The target is a nucleotidyltransferase from Verrucomicrobiota.

Target sequence: MSGLRNVEEAAALLAAIAQAAEKRGLPFLLIGGLAVVEHGYGRTTDDMDLMIRRADQAAWIELFAALNYRPWQDGGSFMQFELATGKGTPLDIMLIGDETFSQLHAGAVRRTVLGVEVPLPNLSHLLALKFHAIRHTRGSRGMKDMGDVASLIEVNHVDVTTPEFRELCDKYGTAELYDYCQRNYGGKN

Starting binder: MILEHEIKTLEEMYKAVDEVDRNPDRFSERDLRIVKKAYDTFLALSAFTPDFSKYPVDMVLRLR

Co-folded model of the target and the binder:
Amino acid sequence: MSGLRNVEEAAALLAAIAQAAEKRGLPFLLIGGLAVVEHGYGRTTDDMDLMIRRADQAAWIELFAALNYRPWQDGGSFMQFELATGKGTPLDIMLIGDETFSQLHAGAVRRTVLGVEVPLPNLSHLLALKFHAIRHTRGSRGMKDMGDVASLIEVNHVDVTTPEFRELCDKYGTAELYDYCQRNYGGKN
Amino acid sequence: MILEHEIKTLEEMYKAVDEVDRNPDRFSERDLRIVKKAYDTFLALSAFTPDFSKYPVDMVLRLR
């Protein structure tokens, strides 16, 4: 598992972020690889990914600066941070509009990640993100997202035969993805 | 390699990703991480925005 020698540092960083965010009234969602493994360690991840409101960007930059994290890439709707004094856990953020963030955050579930209770997108929102990525992805990038979907279905015992699952595939995914899920998981929930 | 691209459409995002995927040796590890994060962000924004084509694109890739 890449980054394992830094697990204590990542846990301390996440705890510091969660504590500072609560004190400052800054909501966030933990996303990315850490969010995929809600109850297990199904794949390695070497960075920490957060989703925040775009309107809160300046306050978050100040929060990260207090933790000695400085931005090294500003892509507009995403930013990437690194520890100013040396190598640490890479820290990336996704900046999302208020209405979309409120929708995702209202559905969020709280889970213990690296010993810290943090909000995550709920299972339906995580699947929607992965289905959408699969719908619009070409080449090798789609293989990782398919693996994440398989892991989410298996770990969370998702019943792929429900009308709700069909609807999610129709809205965000593809008919091919739905058929795949039926063939591989449709009789073994 | 010094590139600055505004990403306004799915097609523009796919072109940048395809170029990197076809020629990964031409890009630094930092550039690859930039493209990956831009890609993930663009997809997330478009997933939950009902009419993505009407929202201002606010993504810039700065590759070195």
């Amino acid at each position: 598992m890449s980054g394992l020698r830094n697990v204590e540092e990542a846990a301390a960083l996440l705890a510091a972020i969660a504590q500072a965010a609560e004190k400052r009234g800054l909501p966030f969602l933990l996303i990315g690889g850490l969010a995929v493994v809600e109850h297990g360690y199904g794949r390695t991840t070497d960075d920490m990914d957060l989703m925040i409101r775009r309107a809160d960007q300046a306050a978050w930059i100040e929060l990260f600066a207090a933790l000695n994290y400085r931005p090294w890439q500003d892509g507009g709707s995403f930013m990437q941070f690194e520890l100013a004094t040396g190598k640490g856990t890479p820290l990336d953020i996704m900046l999302i509009g208020d209405e979309t963030f409120s929708q995702l955050h209202a559905g969020a579930v709280r889970r213990t990640v690296l010993g810290v209770e943090v909000p995550l997108p709920n299972l339906s929102h995580l699947l929607a993100l992965k289905f959408h990525a699969i719908r619009h992805t070409r080449g090798s990038r789609g293989m990782k997202d398919m693996g994440d979907v398989a892991s989410l279905i298996e770990v969370n015992h998702v019943d792929v035969t429900t009308p709700e699952f069909r609807e999610l595939c129709d809205k965000y995914g593809t008919a091919e993805l739905y058929d795949y899920c039926q063939r591989n998981y449709g009789g073994k929930n | 390699m010094i590139l600055e691209h505004e990403i306004k459409t799915l097609e523009e995002m796919y072109k940048a990703v395809d170029e990197v995927d076809r020629n990964p040796d031409r890009f630094s590890e930092r550039d690859l991480r930039i493209v990956k994060k831009a890609y993930d962000t663009f997809l997330a924004l478009s997933a939950f925005t009902p009419d993505f084509s009407k929202y201002p694109v606010d993504m810039v890739l700065r590759l070195r």

All the structures and binding effects described here are computational predictions, and none has been measured.

Predicted binding after L10F is stronger. In the binder's first helix, L10 lies against the target's H136, and phenylalanine keeps that partner. A flat aromatic ring may simply cover the histidine better than a branched leucine does. This mutant becomes the working design.

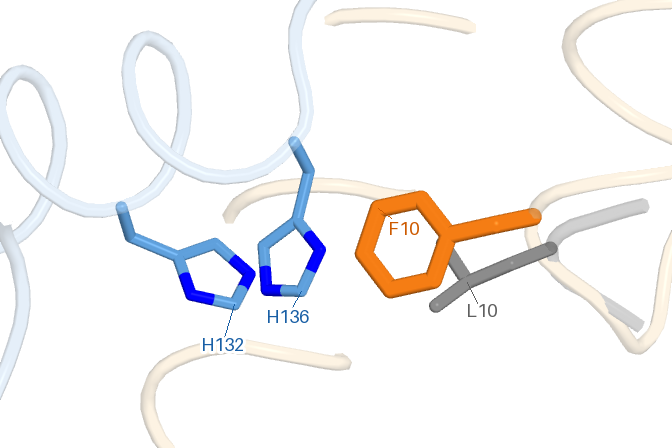
L10F beside target H132 and H136, with the old side chain in gray, the new one in orange and the target's residues in blue. Throughout, dashed lines are the polar contacts of just the one model drawn; the description keeps to bonds found in a majority of the models.

Carrying S46L, the binder is predicted to bind far worse than the working design. S46, in the second helix, hydrogen-bonds to the target's H132, and with leucine there the complex can no longer be modelled reliably. Leucine has no hydroxyl and needs more room, either of which could be the cause.

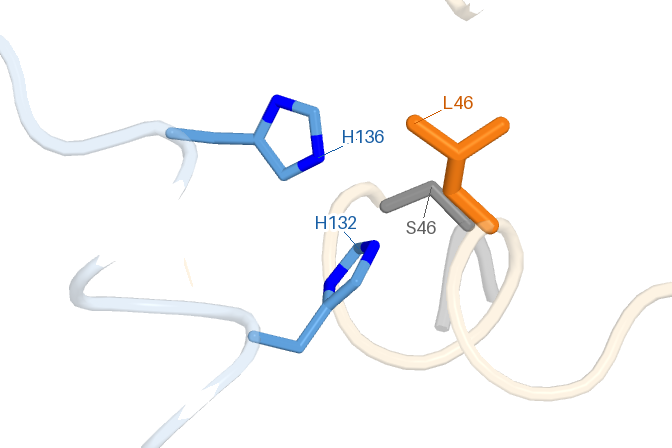
S46L with target H132 and H136.

R62H appears strongly detrimental to predicted binding. R62, on the binder's second strand, only grazes the target's Q73 and D74, and histidine makes no lasting contact. Elsewhere, binder R33 gains a salt bridge to target D47, but F10, I34 and M59 lose their packing on target H136, F78 and S77, respectively. So light a contact hardly explains the penalty, which may reflect a change in how the whole binder sits.

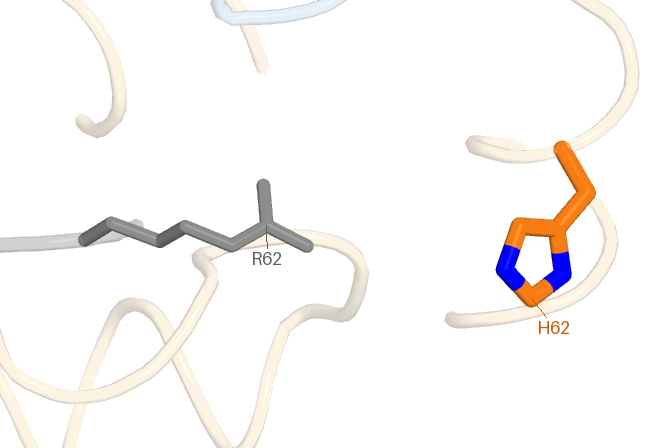
R62H, with the old binder laid onto the new pose and no target residue near enough to draw.

The L43A mutant is probably looser than the working design, as modelled. L43 extends from the second helix onto the target's H132 and A133, whereas alanine just brushes H132. The salt bridge from binder D21 to target R141 also goes. The patch seems to need a nonpolar side chain with some reach.

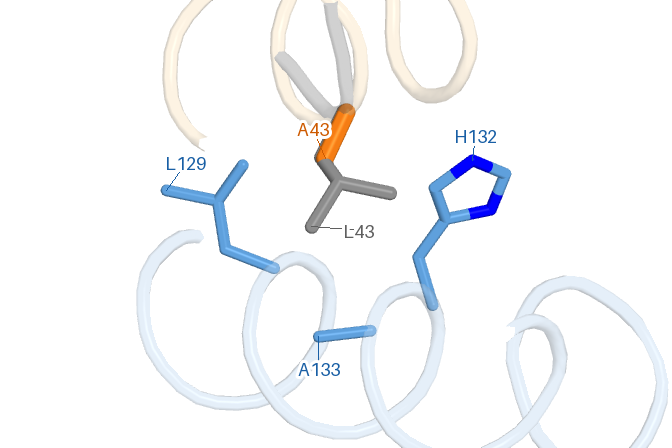
L43A with target L129, H132 and A133.

Binding after R33L is predicted to be much weaker. R33, earlier in the same helix, forms a salt bridge with the target's D92, rests on P90 and has a backbone hydrogen bond with Q80. The mutant has no dependable placement on the target. Leucine could stand in for the nonpolar stem of arginine, but it offers nothing to an aspartate, so the lost charge is a likely culprit.

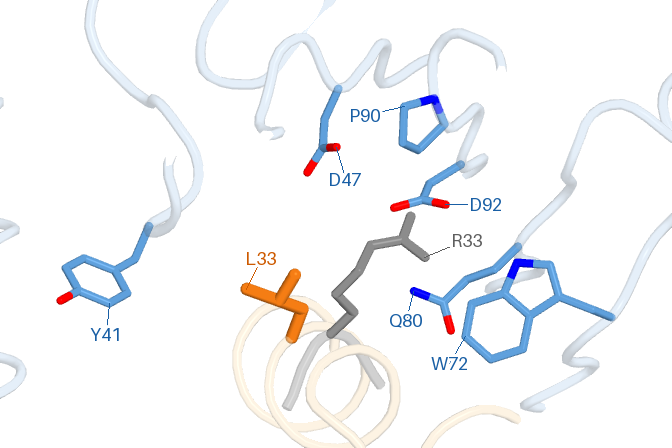
R33L laid onto the earlier design's pose, with target D47, Q80, P90 and D92 among the residues drawn.

With R30A, the binder is expected to bind far worse than the working design. One helical turn before R33, R30 lies on the target's W72 and pairs with E82. Arginine suits a site with an aromatic face beside a carboxylate. Alanine presumably reaches neither, and the binding mode becomes uncertain.

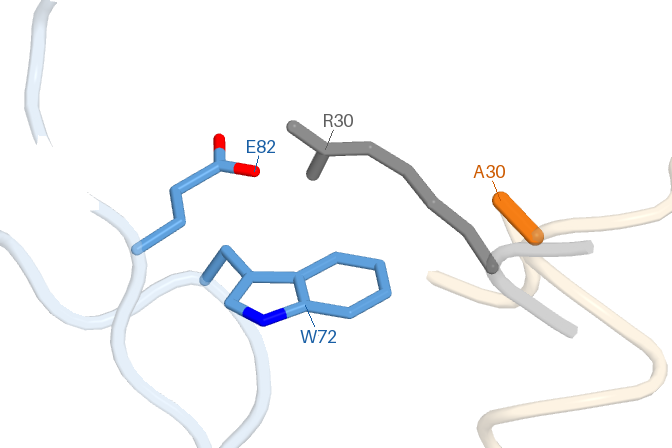
R30A with target W72 and E82.

A47S appears highly detrimental in the prediction. A47, late in the second helix, sits against the target's H132 and hydrogen-bonds to it through the backbone. Serine adds only a hydroxyl, yet no convincing complex emerges. That group may be awkward to bury here, or serine may weaken the helix that presents the backbone.

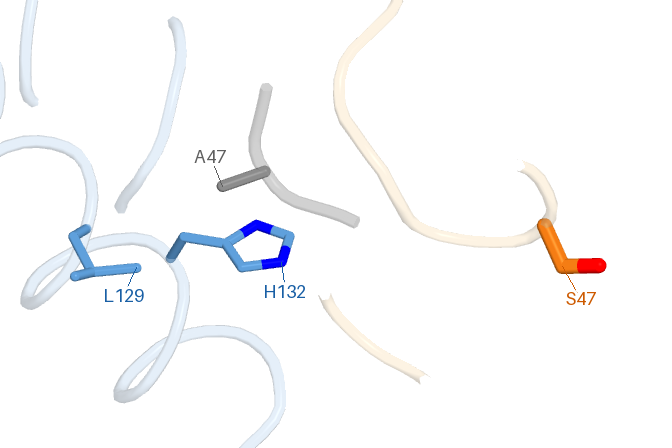
A47S laid onto the earlier design's pose, with target L129 and H132.

Y39F is predicted to be much looser than the working design. Y39, midway along the second helix, packs against the target's R141, and the mutant cannot be positioned with confidence. Since the ring is retained, suspicion falls on the missing hydroxyl. Y39 hydrogen-bonds to target T137 in the starting complex, although that bond is not evident in the working design at this stage.

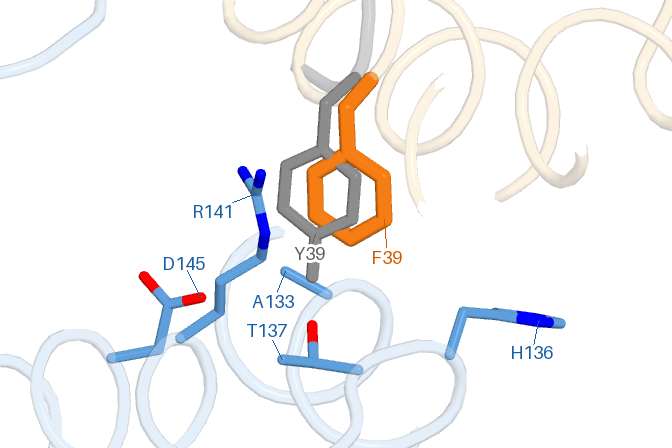
Y39F with target A133, H136, T137, R141 and D145.

Computed binding after Y14E is weaker. From the first helix, Y14 hydrogen-bonds to the backbone of the target's H136 and packs on H136 and R138. Glutamate makes a salt bridge with R138 but gives up H136, and the binder shifts. Binder K8, F42 and F48 find new contacts, while F10, I34 and L43 come off target H136, F78 and H132. An exposed ion pair seems a poor exchange for a ring that helps seat the helix.

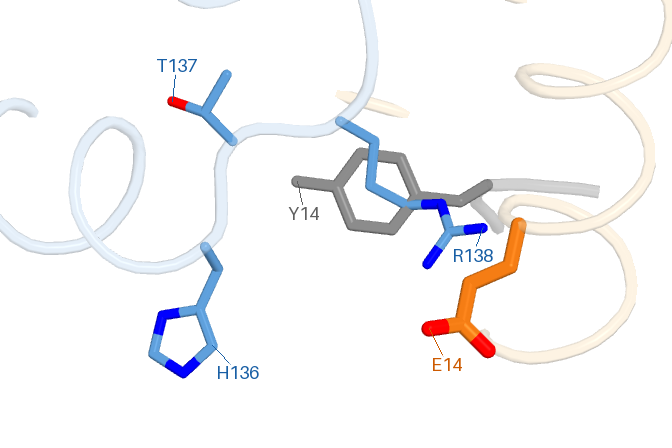
Y14E with target H136, T137 and R138.

Carrying R30Y, the binder is again predicted to bind far worse than the working design. Tyrosine could in principle stack on the target's W72, but it cannot replace the salt bridge to E82, and the pose is unresolved. With both a small and a large neutral residue faring badly, position 30 probably depends on the charge and reach of arginine.

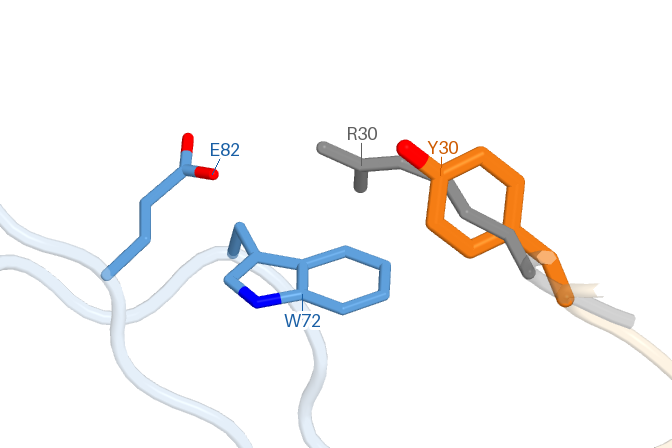
R30Y with target W72 and E82.

K54E appears inconsequential for predicted binding. Neither side chain at this binder loop position keeps a contact with the target, which probably explains why even a charge reversal passes unnoticed. The working design retains K54.

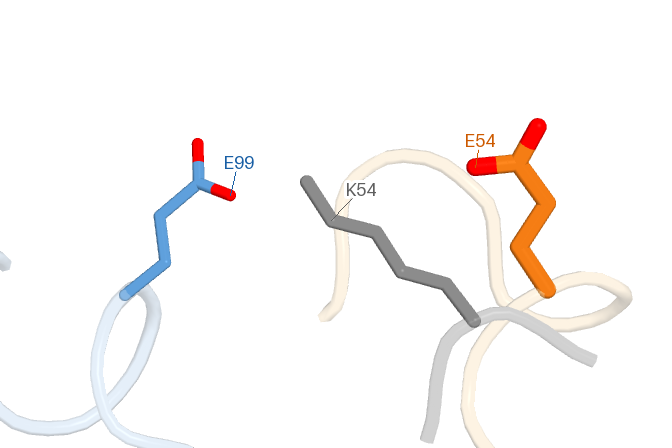
K54E with target E99.

F48Y is probably far looser than the working design, going by the prediction. At the end of the second helix, F48 occupies a largely hydrophobic pocket formed by the target's L104, H125, A128, L129 and Y172. The tyrosine mutant finds no well-defined pose. The pocket plausibly lacks either the room or a hydrogen-bonding partner for the added hydroxyl.

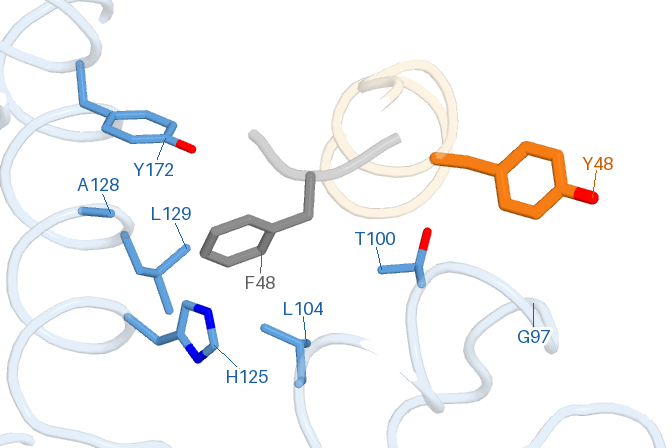
F48Y laid onto the earlier design's pose, with target L104, H125, A128, L129 and Y172 among the residues drawn.

Binding after D58N is predicted to be much stronger. D58, on the second strand, packs on the target's G76 and pairs backbone to backbone with S77. N58 makes both kinds of contact with G75 instead, and its neighbours rearrange. Binder Y55 now meets target R54, P56 forms a backbone hydrogen bond with S77, and V57 packs on F78. Meanwhile binder I34 leaves F78, and M59 leaves both S77 and F78.

Asparagine has nearly the shape of aspartate without the charge, which may let the strand settle into a better register along this glycine-rich target loop. The substitution joins L10F in the working design.

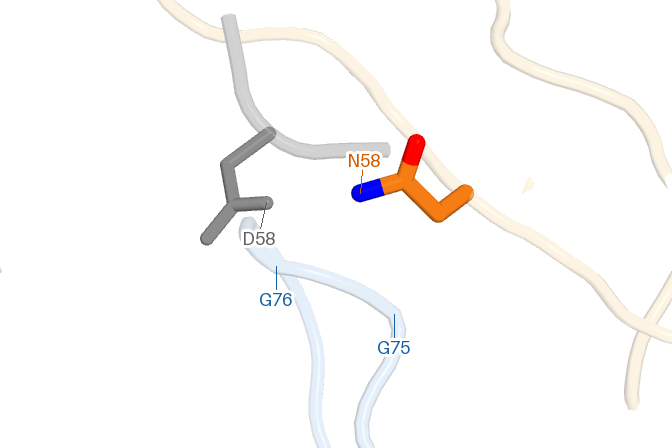
D58N with target G75 and G76, the old binder laid onto the new pose.

With A44L, the binder is expected to bind worse than the working design. A44, in the second helix, touches the target's M94, and leucine reaches M51 and L129 as well. The added hydrophobic contact looks attractive, but it may come at the price of crowding where the helix lies close to the target.

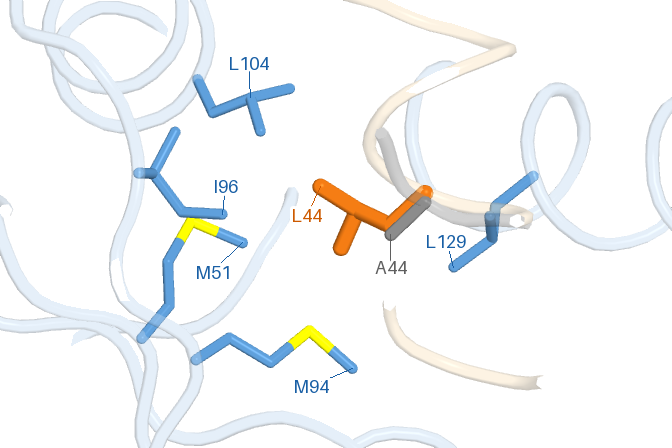
A44L with target M51, M94, I96, L104 and L129.

M13F appears very detrimental to computed binding. M13, in the first helix, only skims the target's H136, and phenylalanine holds no contact at all. The strand slips back toward its earlier register, with binder N58 pairing with target S77, and Y55, P56 and V57 lose the contacts they had gained. The ring may disturb the binder's own packing, though the contacts do not establish that.

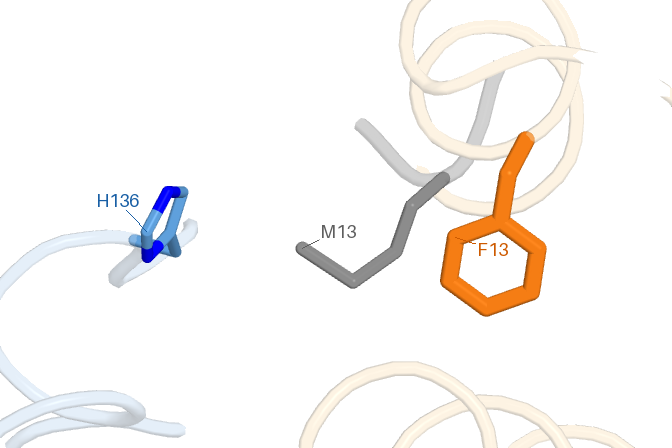
M13F with target H136.

P24I is predicted to be far looser than the working design. Neither residue at this position, in the loop between the binder's helices, has a steady partner on the target. Binder Y14, I34 and F48 pick up contacts, but V17, Y55 and P56 lose theirs with target R141, R54 and S77. The effect is presumably indirect, with proline shaping the turn that holds the helices in place.

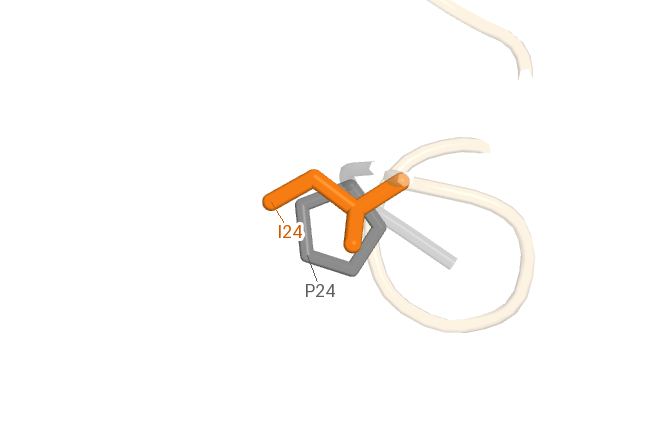
P24I, with no target residue near enough to draw.

Predicted binding after D40E is about the same. D40, in the second helix, has only a glancing contact with the target's M94. The longer glutamate brings its negative charge near target D49, with no evident cost or benefit, and D40 stays.

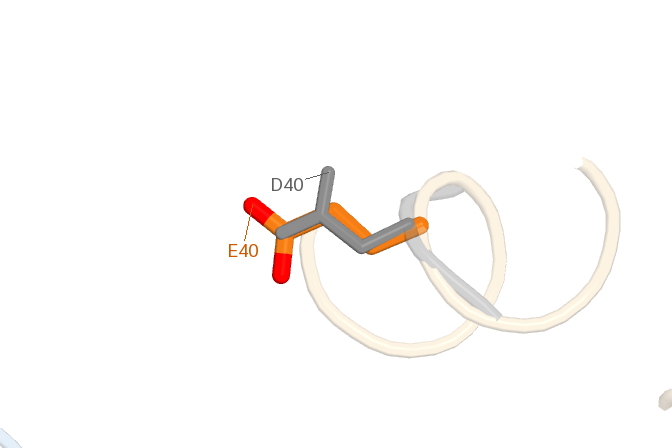
D40E, with no target residue close enough to be shown.

Carrying Y39F, this time alongside N58, the binder is predicted to bind far worse than the working design. Here Y39 both hydrogen-bonds to the target's T137 and packs on R141, and phenylalanine preserves only the packing. Binder F48 gains target H125, but Y55 and N58 lose their packing on R54 and G75. The same result in two backgrounds suggests that the hydroxyl helps anchor the binder.

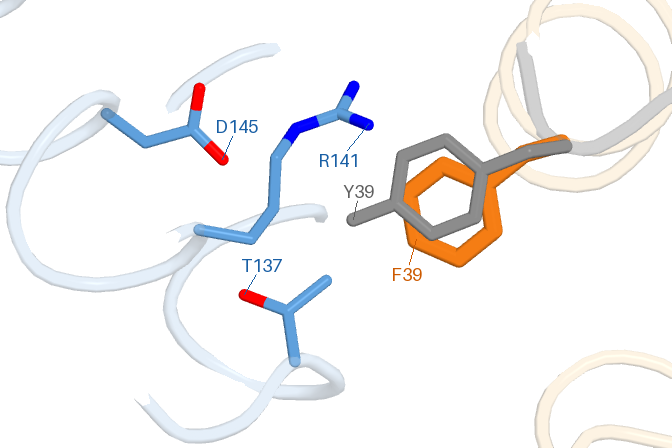
Y39F with target T137, R141 and D145.

The best design of the run carries L10F and D58N. It is predicted to bind far better than the starting binder, and its interface is modelled with confidence.

Final binder: MILEHEIKTFEEMYKAVDEVDRNPDRFSERDLRIVKKAYDTFLALSAFTPDFSKYPVNMVLRLR

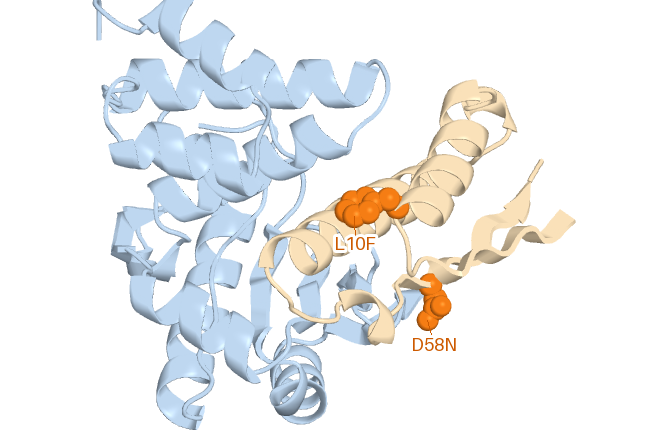
The whole final complex, with the target in pale blue, the binder in pale orange and the side chains that differ from the start as orange spheres.

For this target, the predictions favor a second helix that matches charge at one end and fits snugly at the other. It wants arginines at binder positions 30 and 33, facing target E82 and D92. K37 also pairs with target D49, though it is untested. Further along, the preferences are tyrosine at 39 for target T137 and R141, small residues at 44, 46 and 47, and L43 and the S46 hydroxyl against target H132. Phenylalanine at 48 fills the hydrophobic pocket.

On either side, the predictions favor aromatic residues at binder positions 10 and 14 around target H136, and neutral asparagine at 58 against the target's G75 loop. They argue against removing the arginine charges, adding bulk at 44 or 46, or adding a hydroxyl at 47 or 48. Binder M13, P24 and R62 are also best kept, since a residue that makes little or no contact with the target is not necessarily free to change.